User: What chemical problem does this site on the DUF4440 domain-containing protein from Amycolatopsis pose for a minibinder?

Target: MLRPSAGANFEGVETFEELLTRWRDAEARGDARAWEPLLAADFRGDGPAGRVLGKADWPGRAPSGAFRWTILRVTPSVGVATGHRDGAGCTVVAARRAGRWQIVNVQRGS

Starting binder: MSEEEEEKEAIRALIFVIELYYEALEDELFSGKPDIEKLESIISKIKNAKASLSRVQKRLEELQ

This is the structural model for those sequences.
Amino acid sequence: MLRPSAGANFEGVETFEELLTRWRDAEARGDARAWEPLLAADFRGDGPAGRVLGKADWPGRAPSGAFRWTILRVTPSVGVATGHRDGAGCTVVAARRAGRWQIVNVQRGS
Amino acid sequence: MSEEEEEKEAIRALIFVIELYYEALEDELFSGKPDIEKLESIISKIKNAKASLSRVQKRLEELQ
């Protein structure tokens, strides 16, 4: 019956694909409560002007309406996927740690 | 899988991504009409992936 109303309280992300789906949708909405738990504590991502941003500084605003990805590598404990939108790429590296999939690194553009 | 092994696999995944970006850099340089903005973007992605690699390496060291 119950679904988490905020999504942010659900810790058990079971697959790499579920992680990517949740992250894409949360970033498209600009919903920090939804995407923040999906990012690892040691997360690093591309920011404006080539800055490397940590989790606390991640803006979460991806213009991703038609954003889709291809999985390049997946094992029981890591995943790498790329996505494309208007010729720009986005690469995501994720790890499963203590049973939870979480995003370790995001690369935008290309 | 142990915590140590999880971090080693994360390191391998980051190395894989860095290698992809070095391949992309070489491809752009030899394209016949290199785009400086694209080259700078690829270099920035390598920098970003290396920052994650450094963080994961620190996590691994703390487990050993």

Expert: The site is mostly strands, mixing nonpolar side chains that need covering with polar groups that need partners or water. The binder offers two helices. Helix 1 lies over target V78, V80 and V93, while helix 2 hydrogen-bonds to the target's backbone from V104 to G109. Every structure and every change in binding here is a prediction, not a measurement.

User: What happens when the binder takes A10L and R55I?

Expert: The pair is predicted to strengthen binding and becomes the running best. On helix 1, alanine only grazes target V78 and A95, whereas leucine rests against both and reaches V104. On helix 2, isoleucine keeps contact with target R44 and adds D42, without placing a positive charge beside R44. Better nonpolar burial and less repulsion are both plausible, but their shares cannot be separated.

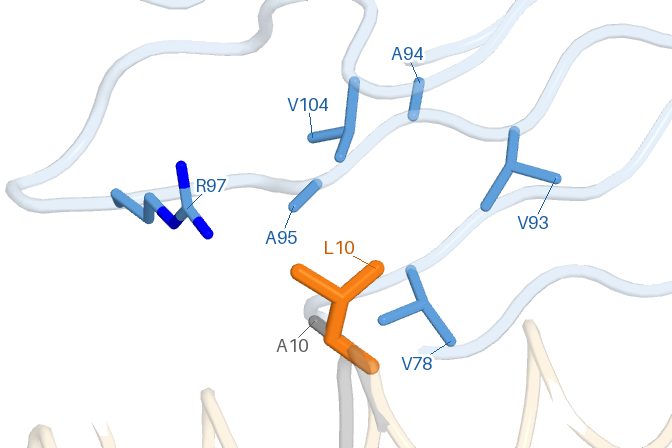
A10L near target V78, A95 and V104, with the old side chain gray, the new one orange and target residues blue. Each close-up shows one of several predicted models, with close polar atoms joined by dashes; some don't hold up in repeat predictions, and the text doesn't count them.

User: What about E7A with R12K, both on helix 1?

Expert: The ranking is essentially unchanged, so neither is kept. Alanine gives up the salt bridge to target R97, and lysine skims target R73 just as arginine does. The bridge seems dispensable, perhaps because water competes for both charges.

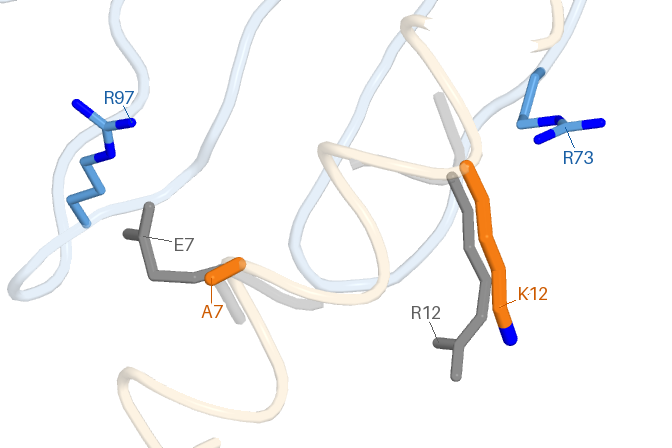
E7A and R12K with target R73 and R97.

User: And E7R with V17Q?

Expert: That design is a far poorer predicted binder. Arginine also loses the bridge to target R97. Glutamine, midway along helix 1, leaves target V80 and lies against T91 and V93, hydrogen-bonding to N105, while binder N48 loses a hydrogen bond to that same residue. Since losing the bridge was tolerated before, I suspect the polar amide on a nonpolar patch, although the new positive charge could contribute.

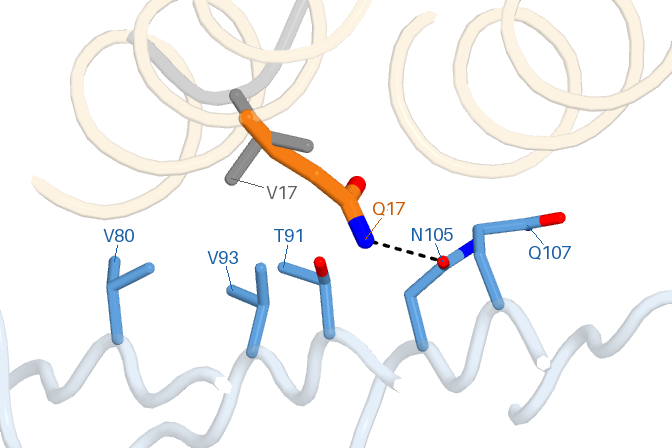
V17Q among target V80, T91, V93 and N105.

User: How do R12S and V56A fare?

Expert: They are predicted to be tolerated, without displacing the running best. Serine turns a glancing contact with target R73 into a hydrogen bond, and alanine on helix 2 drops valine's faint contact with target D42 and R97. Both positions appear peripheral.

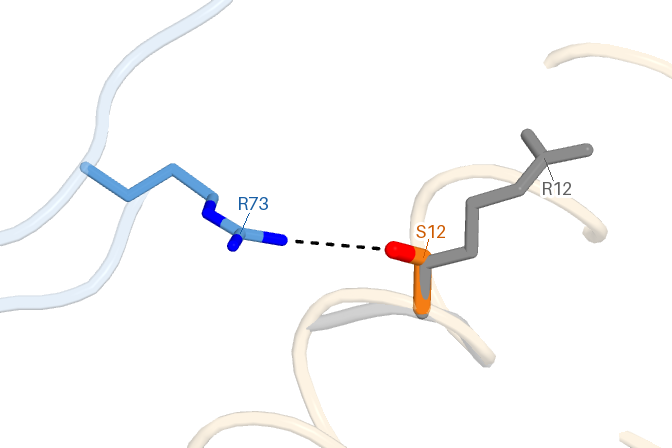
R12S beside target R73.

User: What do A13V and R59N do?

Expert: The design ranks about level and is set aside. Valine on helix 1 adds target V80 to the existing V78 contact. Asparagine, late in helix 2, replaces the salt bridge to target D42 with a hydrogen bond and removes a positive charge near target R97. These effects may be small or may cancel.

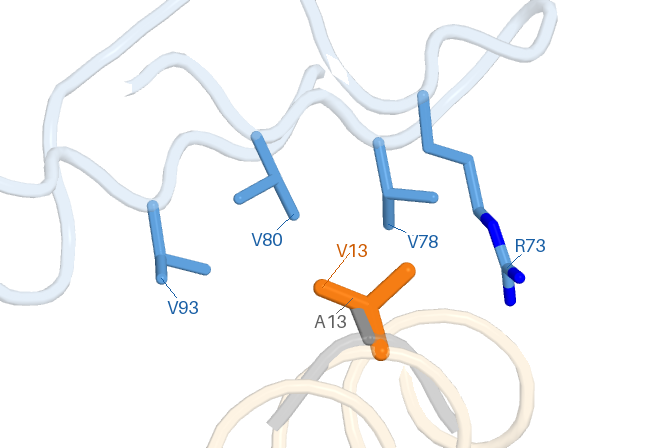
A13V near target V78 and V80.

User: What follows from E6D and L10N?

Expert: They underperform severely in silico. The binder cannot be placed reliably, so there are no new contacts to interpret. In the running best, E6 only brushes target residues around S77 and R97, while L10 nestles among target V78, A95 and V104. A polar asparagine in that nonpolar spot is the likelier cause.

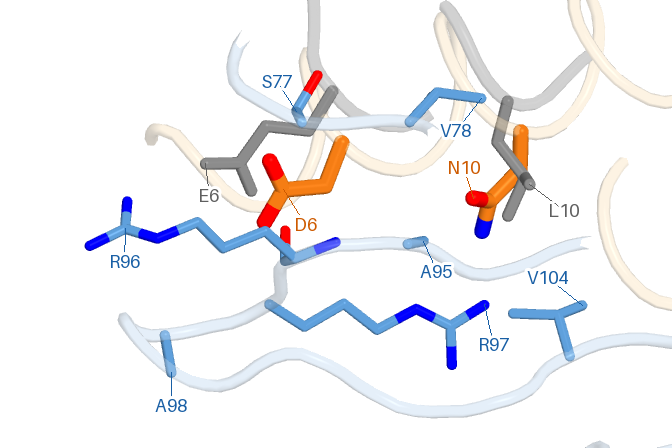
L10N and E6D with target S77, V78, A95, R97 and V104.

User: How about L10F with R59K?

Expert: This pair ranks far lower. Phenylalanine touches target V93 and V104 but loses V78 and A95. Lysine stays near target R97's like charge and loses the bridge to D42. The rigid ring may fit poorly where leucine sits, so being hydrophobic may not suffice, though this step does not clear the lysine.

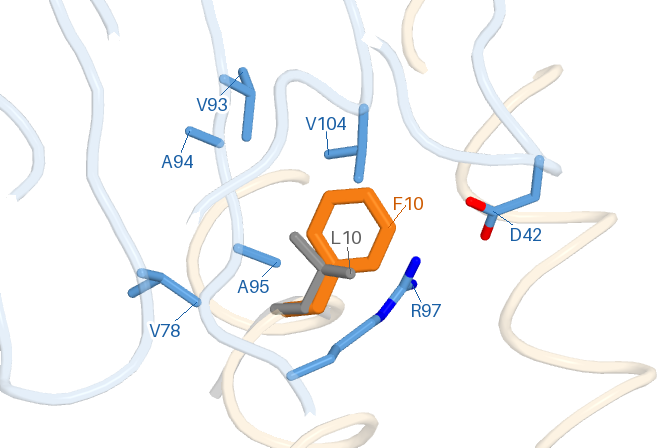
L10F among target V78, V93, A95 and V104.

User: What if V17Q comes with S52A?

Expert: Binding is predicted to weaken sharply. Glutamine again trades target V80 for V93 and a hydrogen bond to N105. Alanine on helix 2 still touches target N105 but cannot keep serine's hydrogen bond, and binder N48 loses backbone hydrogen bonds with target N105 and V106. Two large drops sharing V17Q point toward the glutamine, which may disturb helix 2's polar network.

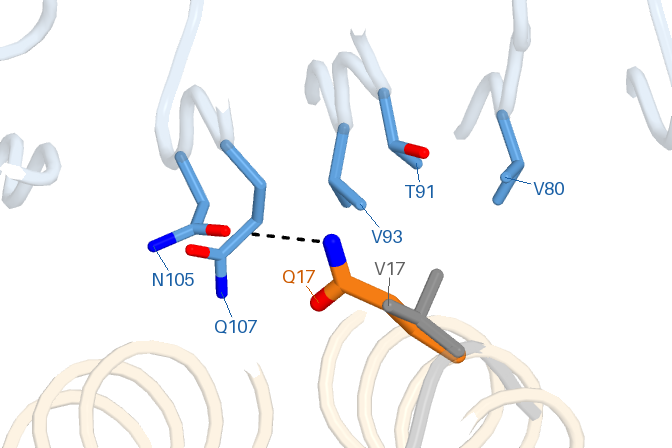
V17Q with target V80, V93, N105 and Q107.

User: What is the result of Y21N and S44N?

Expert: The design outperforms the running best in silico and takes its place. On helix 1, tyrosine hydrogen-bonds to target T91 and leans on Q107, whereas the smaller asparagine hydrogen-bonds to Q107 itself. On helix 2, binder N44 settles against target G50, which serine only approaches, and binder N48 shifts its contact from target Q107 to V52. Compact amides may suit this polar edge, but neither earns the credit alone.

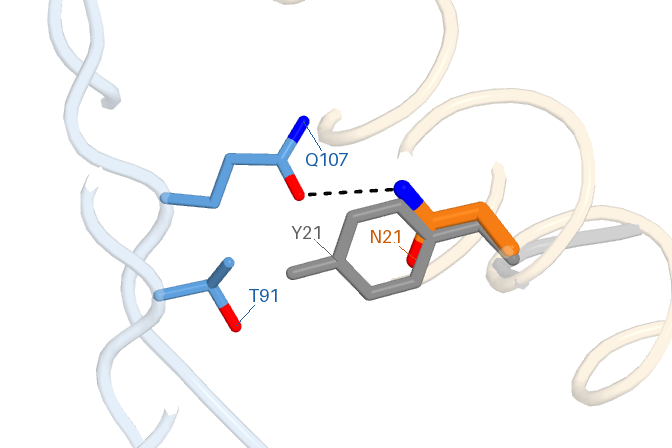
Y21N beside target T91 and Q107.

User: On that new background, what about V17Y and K47R?

Expert: They make a poorer predicted binder and are dropped. Tyrosine leaves target V80 and stretches across T91, V93, N105 and Q107, hydrogen-bonding to N105 and the Q107 backbone. Arginine on helix 2 meets target V52 and bonds to the G50 backbone. The added contacts do not explain the decline. Like glutamine, though, tyrosine abandons V80 and brings a polar group to N105, which may be the shared flaw.

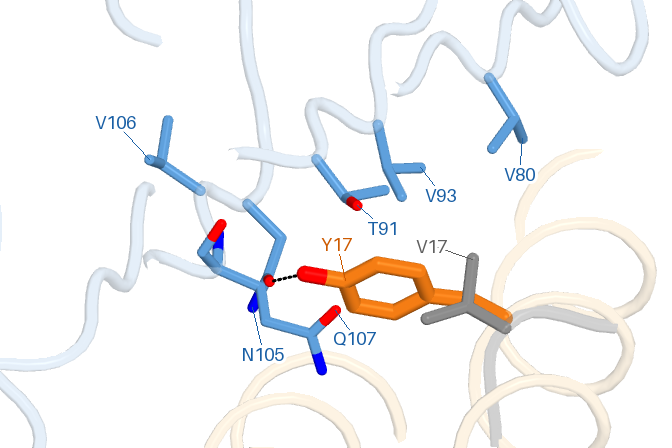
V17Y with target V80, T91, V93, N105 and Q107.

User: How does E6L with L10I compare?

Expert: It ranks roughly the same and is not adopted. Binder L6 lies against target R97, while isoleucine keeps target A95 but loses V78 and V104. New contacts elsewhere, including a hydrogen bond from binder E9 to target T75, may compensate. Position 10 seems to accept another aliphatic side chain of leucine's size.

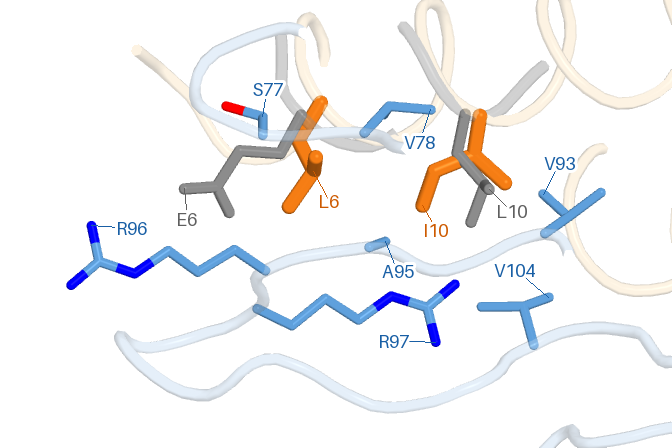
L10I and E6L near target V78, A95, R97 and V104.

User: And A13F with R59K?

Expert: Predicted binding holds steady, and the running best stays. Phenylalanine spreads from target V78 onto R73, T75, G79 and V80, while lysine remains near target R97 without resting on it. Position 13 evidently has room, but filling it brings no clear gain. Tolerance of R59K here also shifts suspicion for the earlier drop toward L10F.

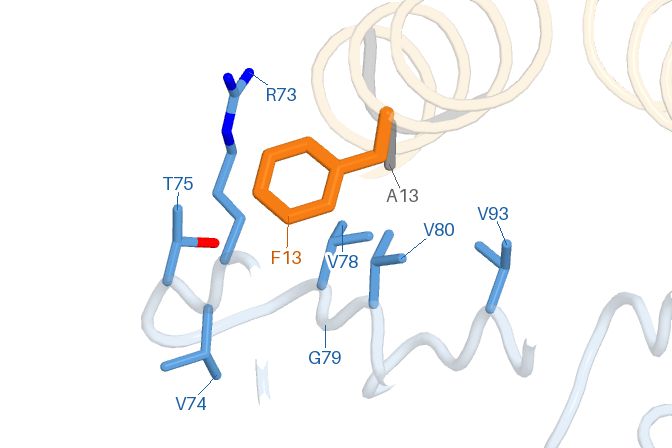
A13F with target R73, T75, V78, G79 and V80.

User: What comes of E26R and K45Q?

Expert: They are predicted to be neutral and are not retained. Binder position 26 has no lasting target contact with either charge. On helix 2, glutamine loses lysine's hydrogen bond to the target G109 backbone and lies along Q107 and R108. The binder's backbone hydrogen bond to Q107 persists, as it needs no particular side chain.

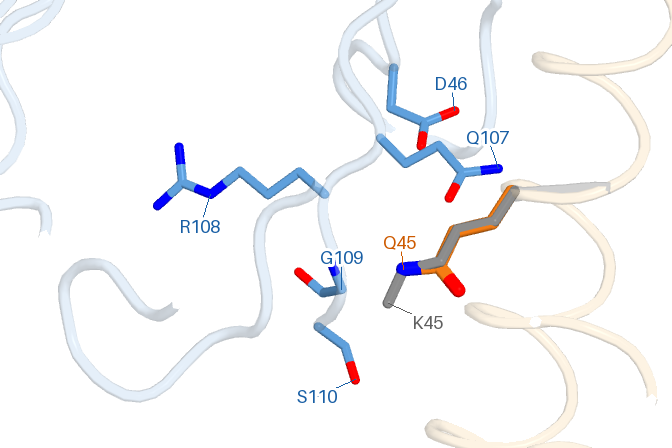
K45Q beside target Q107, R108 and G109.

User: What about E9D and K38R?

Expert: The ranking hardly moves, so the running best stands. Aspartate on helix 1 keeps target V78 and gains hydrogen bonds to T75 and S77, while arginine on helix 2 loses a marginal contact with target S110. The new bonds may simply replace bonds to water.

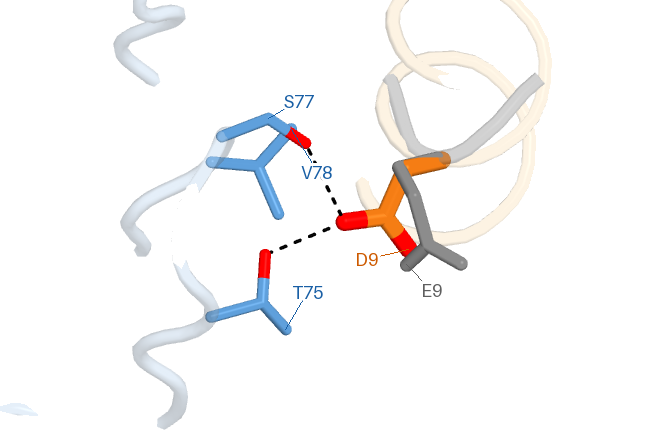
E9D near target T75, S77 and V78.

User: How does E6D do alongside K38E?

Expert: The pair performs about equally in silico and is left behind. Aspartate hydrogen-bonds to target S77, and position 38 still just skirts target S110 despite its reversed charge. With E6D tolerated on this background, L10N looks more responsible for the earlier unplaceable design.

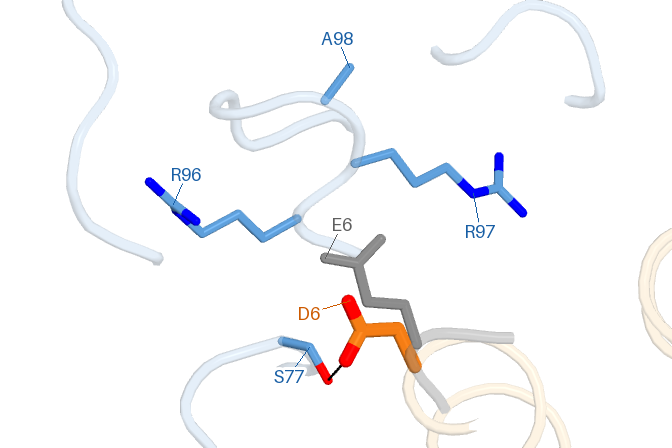
E6D with target S77 and R97.

User: What do K45R and R59K give?

Expert: They give a comparable predicted binder, which is not taken forward. Binder R45 keeps the backbone bond to target Q107 and trades G109 for R108. Binder K59 forms a salt bridge with target D42 but remains near R97, so attraction and repulsion may offset each other.

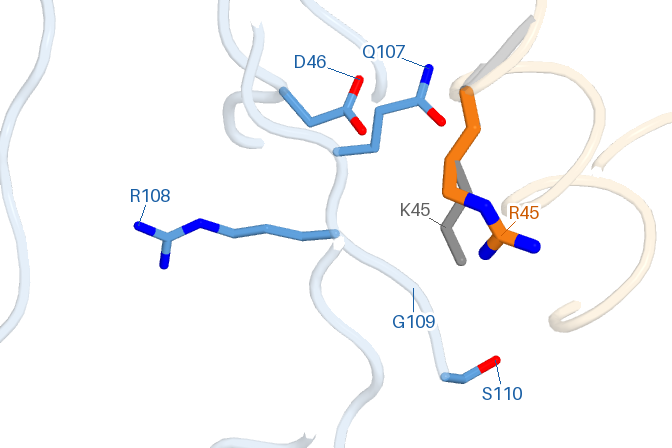
K45R beside target Q107, R108 and G109.

User: And E9F with K45L?

Expert: Again the predicted effect is negligible, and neither is kept. Phenylalanine makes only light contact with target S77 and V78. Leucine lies along target Q107, R108 and G109, preserving the backbone bond to Q107. Basic, neutral polar and nonpolar side chains all seem acceptable at position 45.

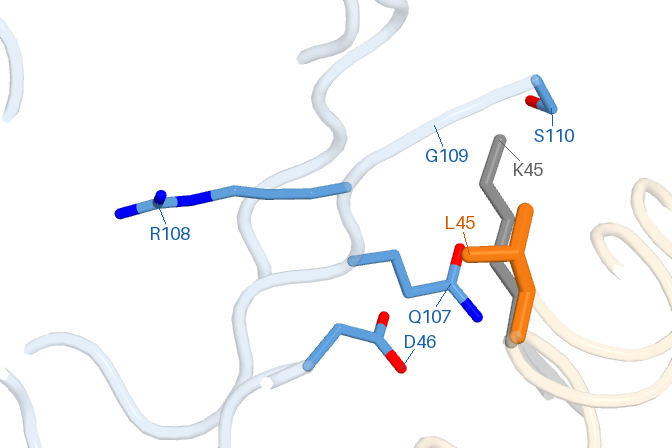
K45L with target Q107, R108 and G109.

User: What happens with A51Q and R59K?

Expert: The design ranks alongside the running best without replacing it. Glutamine on helix 2 makes fuller contact with target V52, and lysine bridges to target D42. Meanwhile binder N44 leaves target G50 and binder N48 loses its backbone bond to target N105, possibly cancelling any gain.

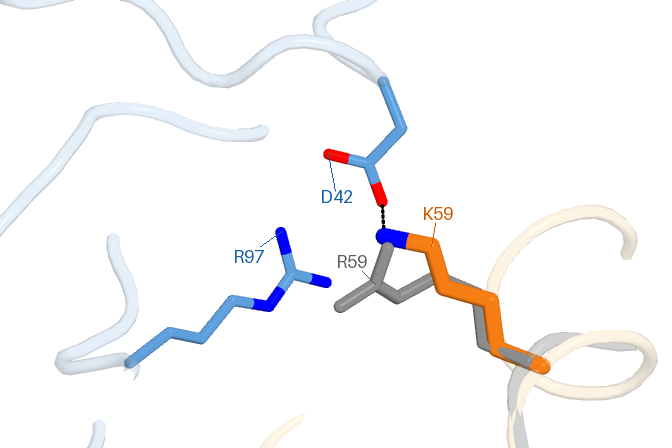
R59K with target D42 and R97.

User: Which design is best overall?

Expert: The one carrying A10L, R55I, Y21N and S44N. It ranks far higher than the start, and its interface is modelled with confidence.

Final binder: MSEEEEEKELIRALIFVIELNYEALEDELFSGKPDIEKLESIINKIKNAKASLSIVQKRLEELQ

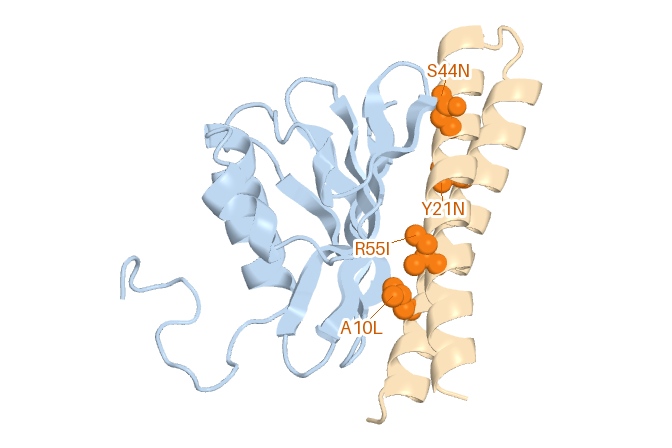
The whole final complex, with the target pale blue, the binder pale orange and side chains that differ from the start as orange spheres.

User: So what does this target want from a binder?

Expert: The predictions favor a closely fitted nonpolar face on helix 1. Binder position 10 suits leucine, or perhaps isoleucine, near target V78, A95 and V104, and position 17 suits a compact valine against target V80. Binder L14 covers target V93 and F16 meets target L72, R73 and V80, though neither is varied.

On helix 2, the favored design keeps binder N48, also unvaried, and S52 hydrogen-bonded around target N105, and the backbone of position 45 bonded to target Q107. It has small amides at binder positions 21 and 44, and an uncharged isoleucine at 55 beside target R44, each supported only as part of a pair.

The predictions argue against asparagine or phenylalanine at binder position 10 and glutamine or tyrosine at 17, although each comes with a second substitution. Positions 6, 9, 12, 13, 38, 45 and 59 appear permissive, and extra contacts there bring no clear predicted benefit.